The target is a VapC family toxin from a type II toxin-antitoxin system of a Gammaproteobacteria bacterium: MNFWDASALVQLYLRESRVEALESILESDPNCAIWWGTHVEYASAISRREREGDLGPDQSADLFRRFDKLVLQGFHEIAPTHRLRSTARRLLRVHSLKAADALQLAAAIQVADNEPSQIGFVCLDARLNEAARREGFPILVNR

The starting design is a 65-residue minibinder: SEREELERLKEETKRKYFRLLFRLSRIYQENPGLTDPKTQKEIKEIIEEMDEALEEMKKLKEKLQ

This is the structural model for those sequences.
């Protein structure tokens, strides 16, 4: 099982850049963990594509519906909890991260359950990758 | 074991669903709005395969519980 940050998941789904590396990781292990807020970040990305004219309204609605079904049946989604929030606040004191990135990393730490070496971290953001590396995660997308 | 085979089959079904979803997303972004009949047929076939894979994924989850 690998943890997928929103940056990597959205990129894979919208196929902008570095898709081959992300596809290879997914083919190697299709068991994905995601932060609860990643669903909203995906929705934001689809809505932006629709506003820009890259997707029609019916196409956007269908992609939302397909992603909802995938999350329900195929992903391990980490729910927002008081413990996760406390972890994210600790991470903000130790790492130079945005609030959203601290929540992603806190969710990855929760999935890892004190064994971060066992969960690959899939992310396209260099700053978040460095923080995850310092927390003991294998970084699967290197640049 | 039977459990290991069910997990492997669930993983393959997930891979199939992901491939179909990425194909569908690409076709939509390359064809915003109305599409020709050949593209509509391809979309319909992808959606049918996705629905089948999702149902299989659901059944495999139930067997693994």
């Amino acid at each position: 099982m690998n943890f997928w940050d929103a940056s990597a998941l959205v990129q894979l789904y919208l196929r902008e850049s570095r898709v081959e590396a992300l596809e290879s990781i997914l083919e190697s292990d299709p068991n994905c963990a995601i932060w609860w807020g990643t669903h909203v970040e995906y929705a934001s990305a689809i809505s932006r594509r629709e506003r820009e004219g890259d997707l029609g309204p019916d196409q956007s609605a269908d992609l939302f519906r397909r992603f909802d079904k995938l999350v329900l049946q195929g992903f391990h989604e980490i729910a927002p909890t008081h413990r996760l929030r406390s972890t994210a606040r600790r991470l903000l004191r130790v790492h130079s991260l945005k609030a959203a990135d601290a929540l992603q990393l806190a969710a990855a730490i929760q999935v890892a359950d004190n064994e971060p070496s066992q969960i690959g971290f899939v992310c396209l953001d260099a700053r978040l990758n460095e923080a995850a590396r310092r927390e003991g995660f294998p970084i699967l997308v290197n640049r | 074991s039977e459990r290991e085979e069910l997990e492997r089959l669930k993983e393959e079904t997930k891979r199939k669903y992901f491939r179909l979803l990425f194909r569908l997303s690409r076709i939509y972004q390359e064809n915003p709005g109305l599409t020709d009949p050949k593209t509509q047929k391809e979309i319909k076939e992808i959606i049918e395969e996705m629905d089948e894979a999702l149902e299989e994924m659901k059944k495999l989850k139930e067997k693994l519980q």

The site combines the target's nonpolar Leu26, Pro30, Leu55, Leu63, Leu70 and Phe75 with charged residues such as Arg15, Glu23, Glu27, Asp62 and Arg66. The binder meets it with two helices and their connecting loop. All structures and outcomes here are computed predictions, untested by experiment.

Is it true that a variant with aspartate in place of Glu11 and arginine in place of Lys16 binds more poorly than the starting design? No, predicted binding is comparable. In the binder's first helix, the shorter acid still touches the target's Pro30 and hydrogen bonds to its Asn31, while position 16 has no lasting contact either way. The starting design remains the current lead.

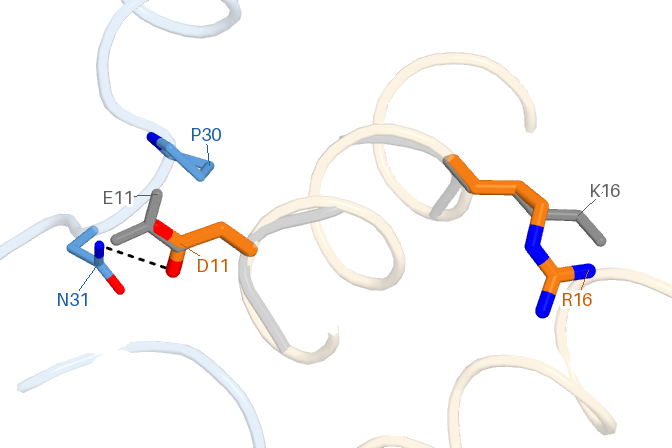
Aspartate in place of Glu11 and arginine in place of Lys16, with the target's Pro30 and Asn31; old side chains are gray, new ones orange and target residues blue. Only one of the repeated predictions is pictured each time, with dashes for its possible hydrogen bonds; the discussion ignores those that don't recur across predictions.

Does glutamate in place of Lys14 compromise recognition of the target? Yes, predicted recognition suffers, and the swap is dropped. This first-helix lysine lies against the target's Pro30 and Gly74, hydrogen bonding to Asn31 and the Gly74 backbone. Glutamate only grazes them, probably because it is shorter and cannot donate hydrogen bonds.

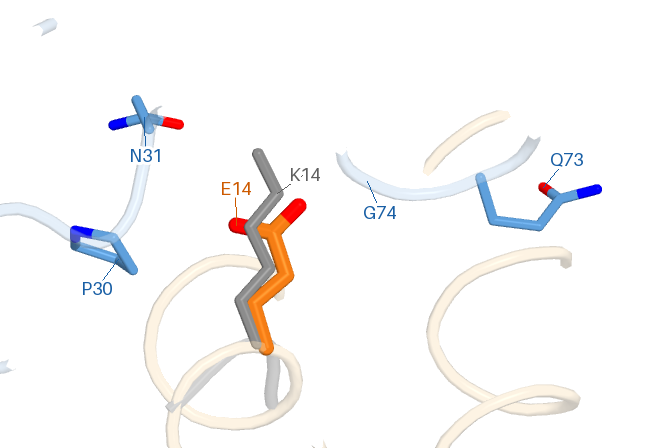
Glutamate in place of Lys14, with the target's Pro30, Asn31, Gln73 and Gly74.

Is alanine in place of the binder's Asn31, together with tyrosine in place of Lys58, an upgrade? No, it is a large predicted downgrade. The loop backbone at 31 still bonds to the target's Gln59, and position 58 in the second helix still touches Gln73. Elsewhere, the binder's Phe22 and Ser25 lose a contact and a hydrogen bond, respectively, with the target's Tyr13. Neither swap can be blamed individually, and neither is kept.

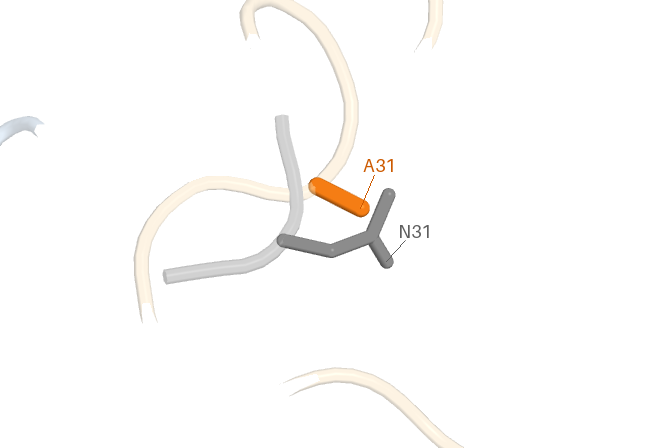
Alanine in place of the binder's Asn31, with no target residue near enough to draw.

Does a variant with tyrosine in place of Gln29 bind more poorly than the current lead? Yes, it is predicted to, so glutamine stays. Near the end of the first helix, glutamine touches the target's Leu55, and the larger ring also reaches Leu14 and Arg49. The added contacts do not explain the decline.

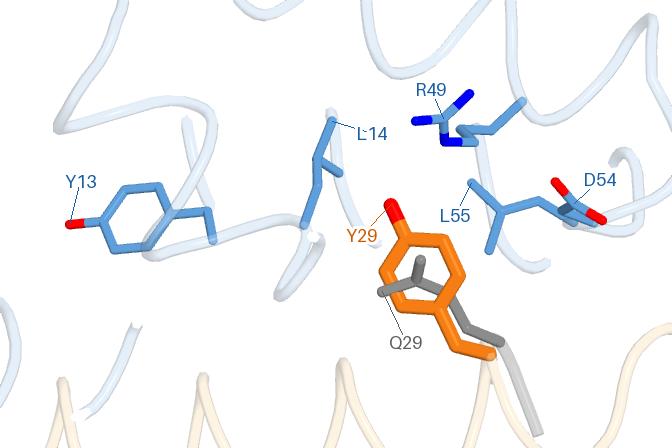
Tyrosine in place of Gln29, with the target's Tyr13, Leu14, Arg49, Asp54 and Leu55.

Is recognition compromised by aspartate in place of Glu11 plus serine in place of Phe22? No, predicted recognition improves, and this variant becomes the current lead. Midway along the first helix, phenylalanine touches the target's Leu12, Tyr13 and Leu26, whereas serine keeps only Tyr13. Asp11 stays against Pro30 without the hydrogen bond to Asn31. Farther along, the binder's Gln29 gains the target's Leu14 and its Pro32 gains Leu55, so losing the ring may let the helix settle differently. Serine is never tested alone, however, and the credit belongs to the pair.

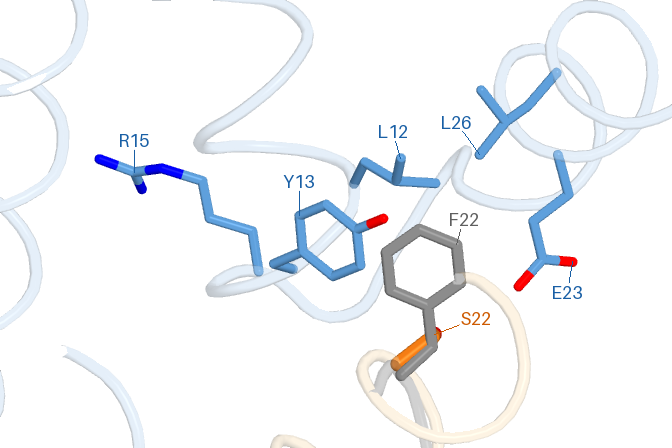
Serine in place of Phe22, with the target's Leu12, Tyr13, Arg15, Glu23 and Leu26.

Would leucine in place of Asp11, with tyrosine in place of Lys61, be an upgrade? No, the prediction is a downgrade, and both are discarded. Leucine keeps the contact with the target's Pro30. Late in the second helix, tyrosine retains lysine's hydrogen bond to the target's Gln73 backbone and also leans against that residue. Both swaps remove a charge, but the contacts reveal no culprit.

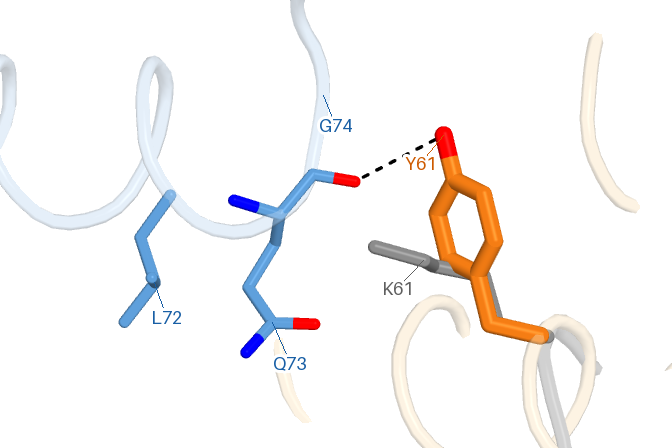
Tyrosine in place of Lys61, with the target's Leu72, Gln73 and Gly74.

Is binding poorer with isoleucine in place of Arg26? No, modelled binding is similar, and arginine stays. This first-helix arginine has no persistent partner in the current lead, so there seems little to lose. Isoleucine rests against the target's Arg15 without evident benefit.

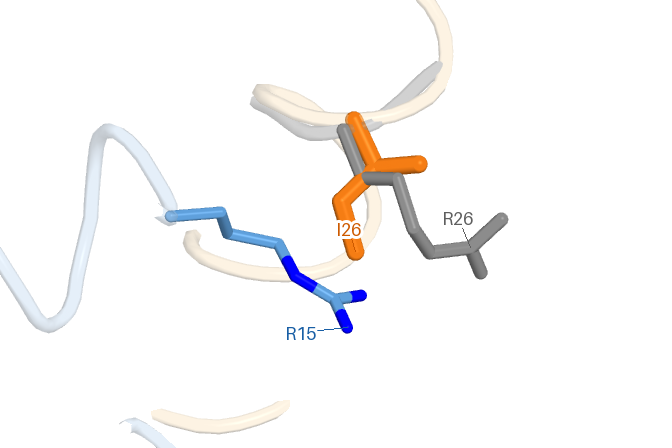
Isoleucine in place of Arg26, with the target's Arg15.

Does phenylalanine in place of Leu54 harm recognition? No, predicted recognition is about the same, and leucine is retained. From the second helix, either side chain lies against the target's Lys69 and Gln73, whose flexible chains can probably accommodate both shapes.

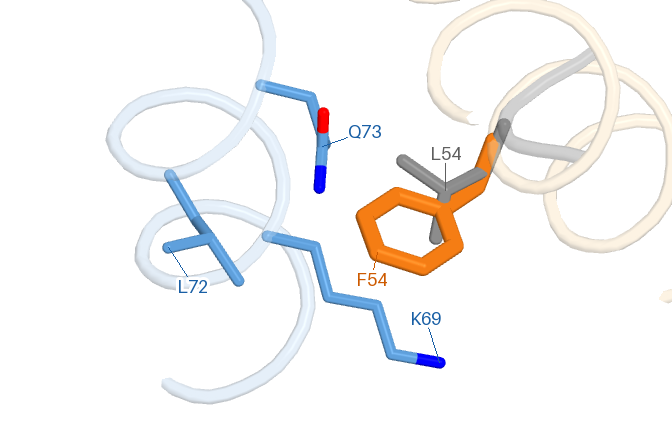
Phenylalanine in place of Leu54, with the target's Lys69, Leu72 and Gln73.

Is leucine in place of the binder's Arg15 an upgrade? No, it is a predicted sideways move and is not adopted. Both residues reach the target's Glu27 and Pro30 from the first helix. Leucine gives up a hydrogen bond to the Glu27 backbone but adds nonpolar contact with Leu26, plausibly an even trade.

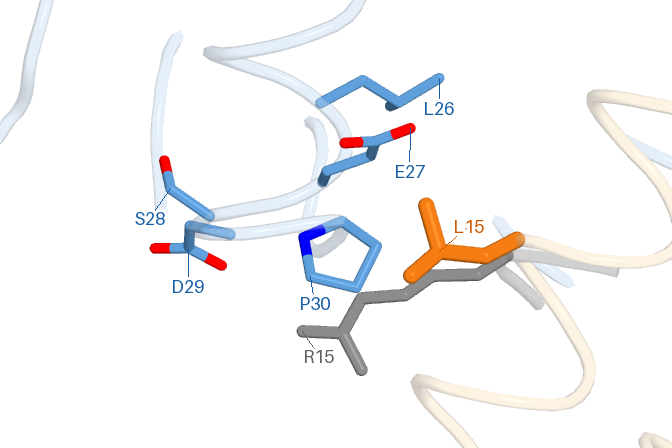
Leucine in place of the binder's Arg15, with the target's Leu26, Glu27, Ser28, Asp29 and Pro30.

Does a variant with lysine in place of Gln29 bind more poorly? Yes, predicted binding is far poorer, and the swap is rejected. In the current lead, glutamine hydrogen bonds to the target's Tyr13 backbone and touches Leu14 and Leu55. Lysine exchanges all this for a bond to the target's Arg15 backbone, and the binder's Pro32 loses Leu55. That loosening near the loop may account for the drop.

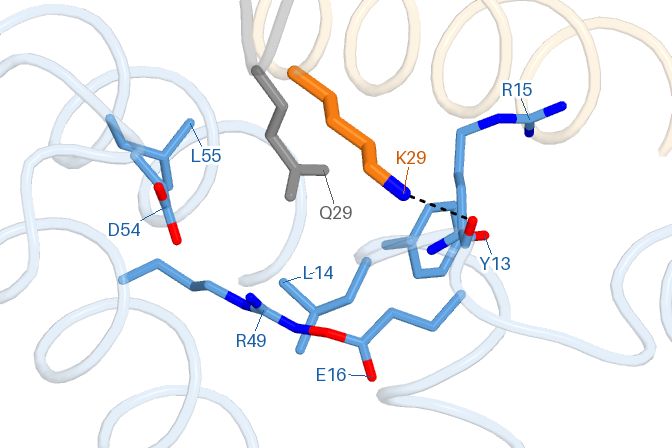
Lysine in place of Gln29, with target residues including Tyr13, Leu14, Arg15 and Leu55.

Does serine in place of Leu24 compromise recognition? No, it is predicted to make little difference, and leucine stays. This first-helix leucine only brushes the target's Asp62 and Arg66, and serine makes no lasting contact, suggesting a peripheral position.

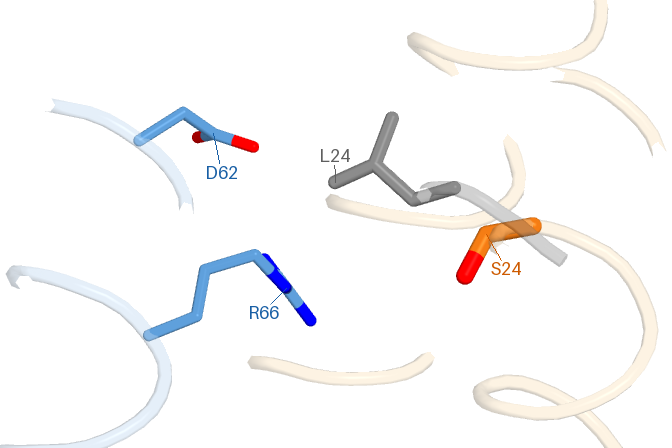
Serine in place of Leu24, with the target's Asp62 and Arg66.

Is phenylalanine in place of Ile47 an upgrade? Yes, it is a predicted upgrade and becomes the current lead. In the second helix, isoleucine touches the target's Arg66, while the ring spans Arg66 and Asp62. A broad aromatic face suits arginine's flat, charged end, which may explain the gain. The first helix also adjusts, with Ser22 now hydrogen bonding to the target's Glu23.

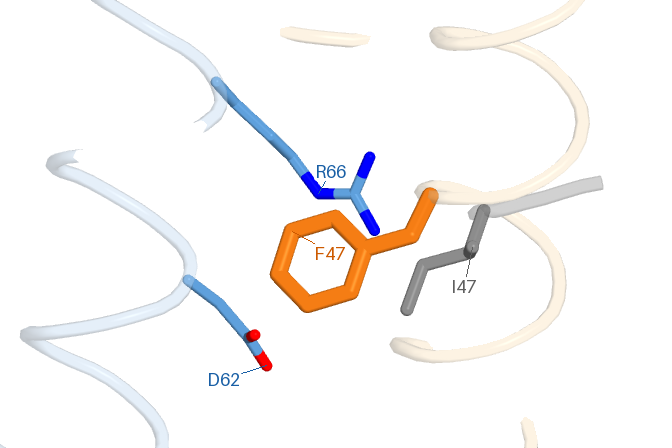
Phenylalanine in place of Ile47, with the target's Asp62 and Arg66.

In this new setting, is binding poorer with isoleucine in place of Arg26? Yes, predicted binding is much poorer, so arginine stays. It now forms a salt bridge with the target's Glu23, despite lying against the like-charged Arg15. Isoleucine keeps only the Arg15 contact, and the binder's Ser25 and Gln29 lose their hydrogen bonds to that residue. The swap that was harmless earlier probably costs more because there is now a salt bridge to break.

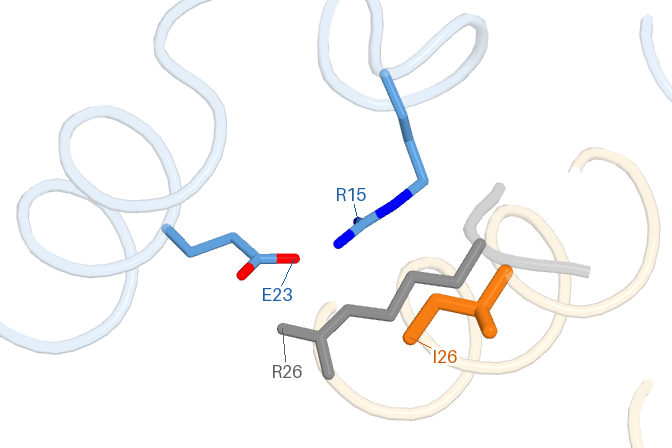
Isoleucine in place of Arg26, with the target's Arg15 and Glu23.

Does lysine in place of Gln29 compromise recognition in the current lead? No, this time predicted recognition is about unchanged, though the swap is not kept. Glutamine now touches the target's Arg15 and bonds to its backbone, while lysine only skims Leu14, Arg15 and Glu16. Having already left Leu14 and Leu55, glutamine may have less to lose.

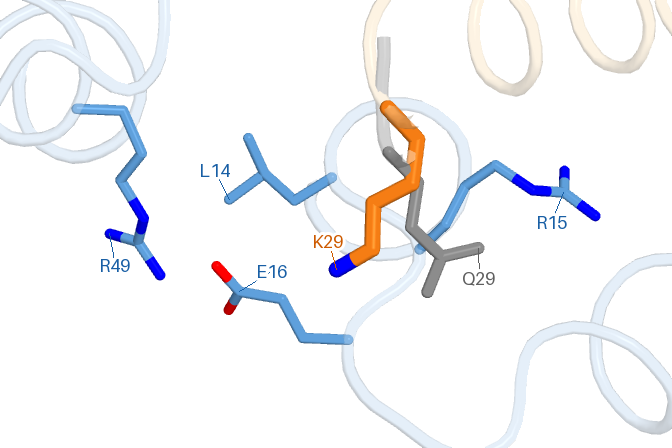
Lysine in place of Gln29, with the target's Leu14, Arg15, Glu16 and Arg49.

Is tryptophan in place of Tyr17 an upgrade? No, it is a steep predicted downgrade, and tyrosine stays. Both rings meet the target's Leu70 from the first helix. With tryptophan, however, the binder's Tyr28 loses the target's Leu55 and Leu63, and Ser25 loses its bond to the target's Arg15. The bulkier ring may lever the helix out of position.

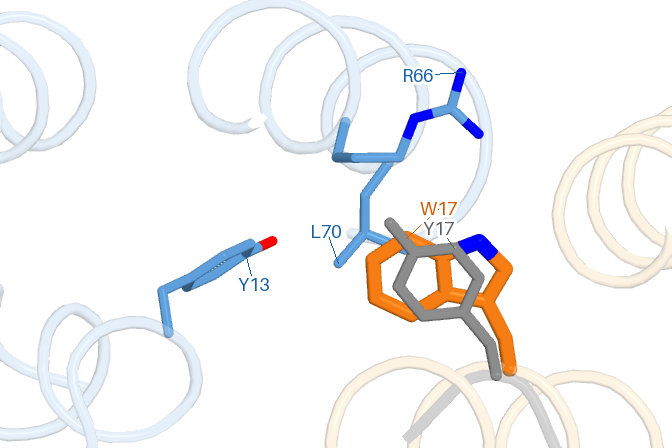
Tryptophan in place of Tyr17, with the target's Tyr13, Arg66 and Leu70.

Does a variant with leucine in place of Tyr28 bind more poorly? No, it is predicted to bind more strongly and becomes the current lead. Late in the first helix, leucine keeps tyrosine's contacts with the target's Leu55 and Leu63 but releases Gln59. The second helix gains too: Phe47 reaches the target's Leu63, Leu54 reaches Arg66, and Met57 reaches Leu70. A compact nonpolar side chain seems to suit this leucine patch and let the other helix draw closer.

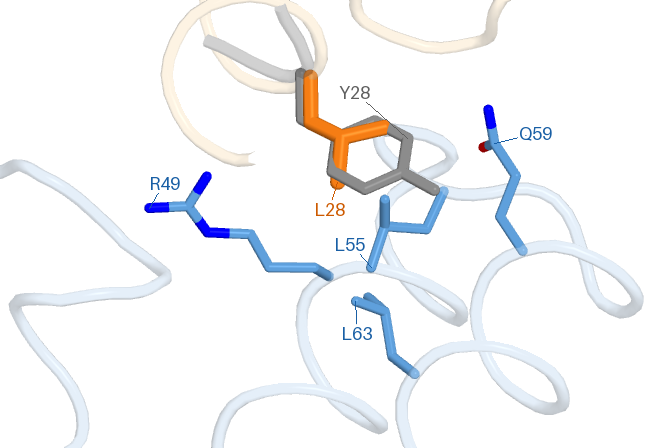
Leucine in place of Tyr28, with the target's Arg49, Leu55, Gln59 and Leu63.

Does asparagine in place of Phe47 compromise recognition? Yes, predicted recognition falls sharply, and phenylalanine stays. The ring covers the target's Asp62, Leu63 and Arg66, whereas asparagine engages only Arg66. Its new hydrogen bonds there apparently cannot replace broad nonpolar coverage.

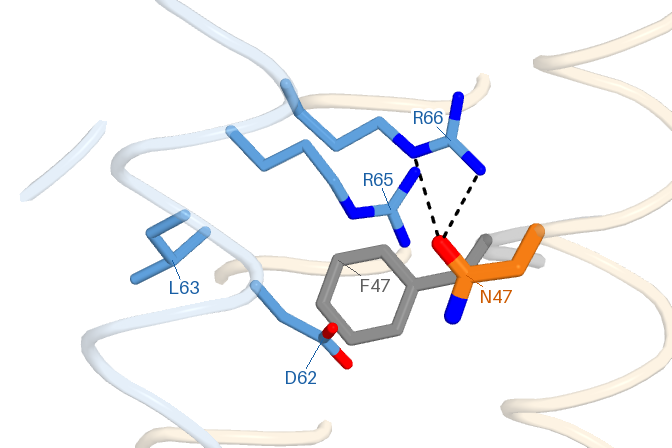
Asparagine in place of Phe47, with the target's Asp62, Leu63, Arg65 and Arg66.

The best design overall carries Asp11, Ser22, Leu28 and Phe47. It has a confidently modelled interface and is predicted to bind far better than the start: SEREELERLKDETKRKYFRLLSRLSRILQENPGLTDPKTQKEIKEIFEEMDEALEEMKKLKEKLQ

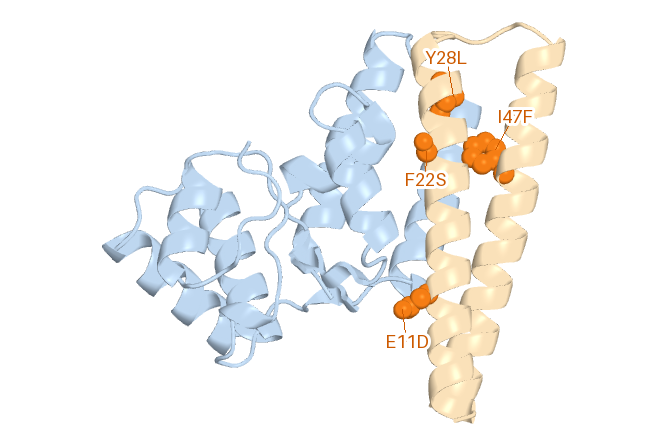
The whole final complex, with the target pale blue, the binder pale orange and side chains that differ from the start as orange spheres.

What does this target want from a binder? The predictions favor an aromatic ring at binder position 47 over the target's Asp62, Leu63 and Arg66, with a compact nonpolar residue at 28 against Leu55 and Leu63. They favor Lys14 as a hydrogen bond donor near the target's Asn31 and Gly74, Tyr17 against Leu70, and Arg26 when it can pair with Glu23. A small polar serine at 22 is favored in combination with Asp11. Binder positions 15, 24 and 54 tolerate the alternatives tried. The predictions discourage an acid at 14, tryptophan at 17, tyrosine at 29 and a small polar residue at 47. Removing the charge at 26 or adding one at 29 is risky, since the predicted cost depends on the rest of the design.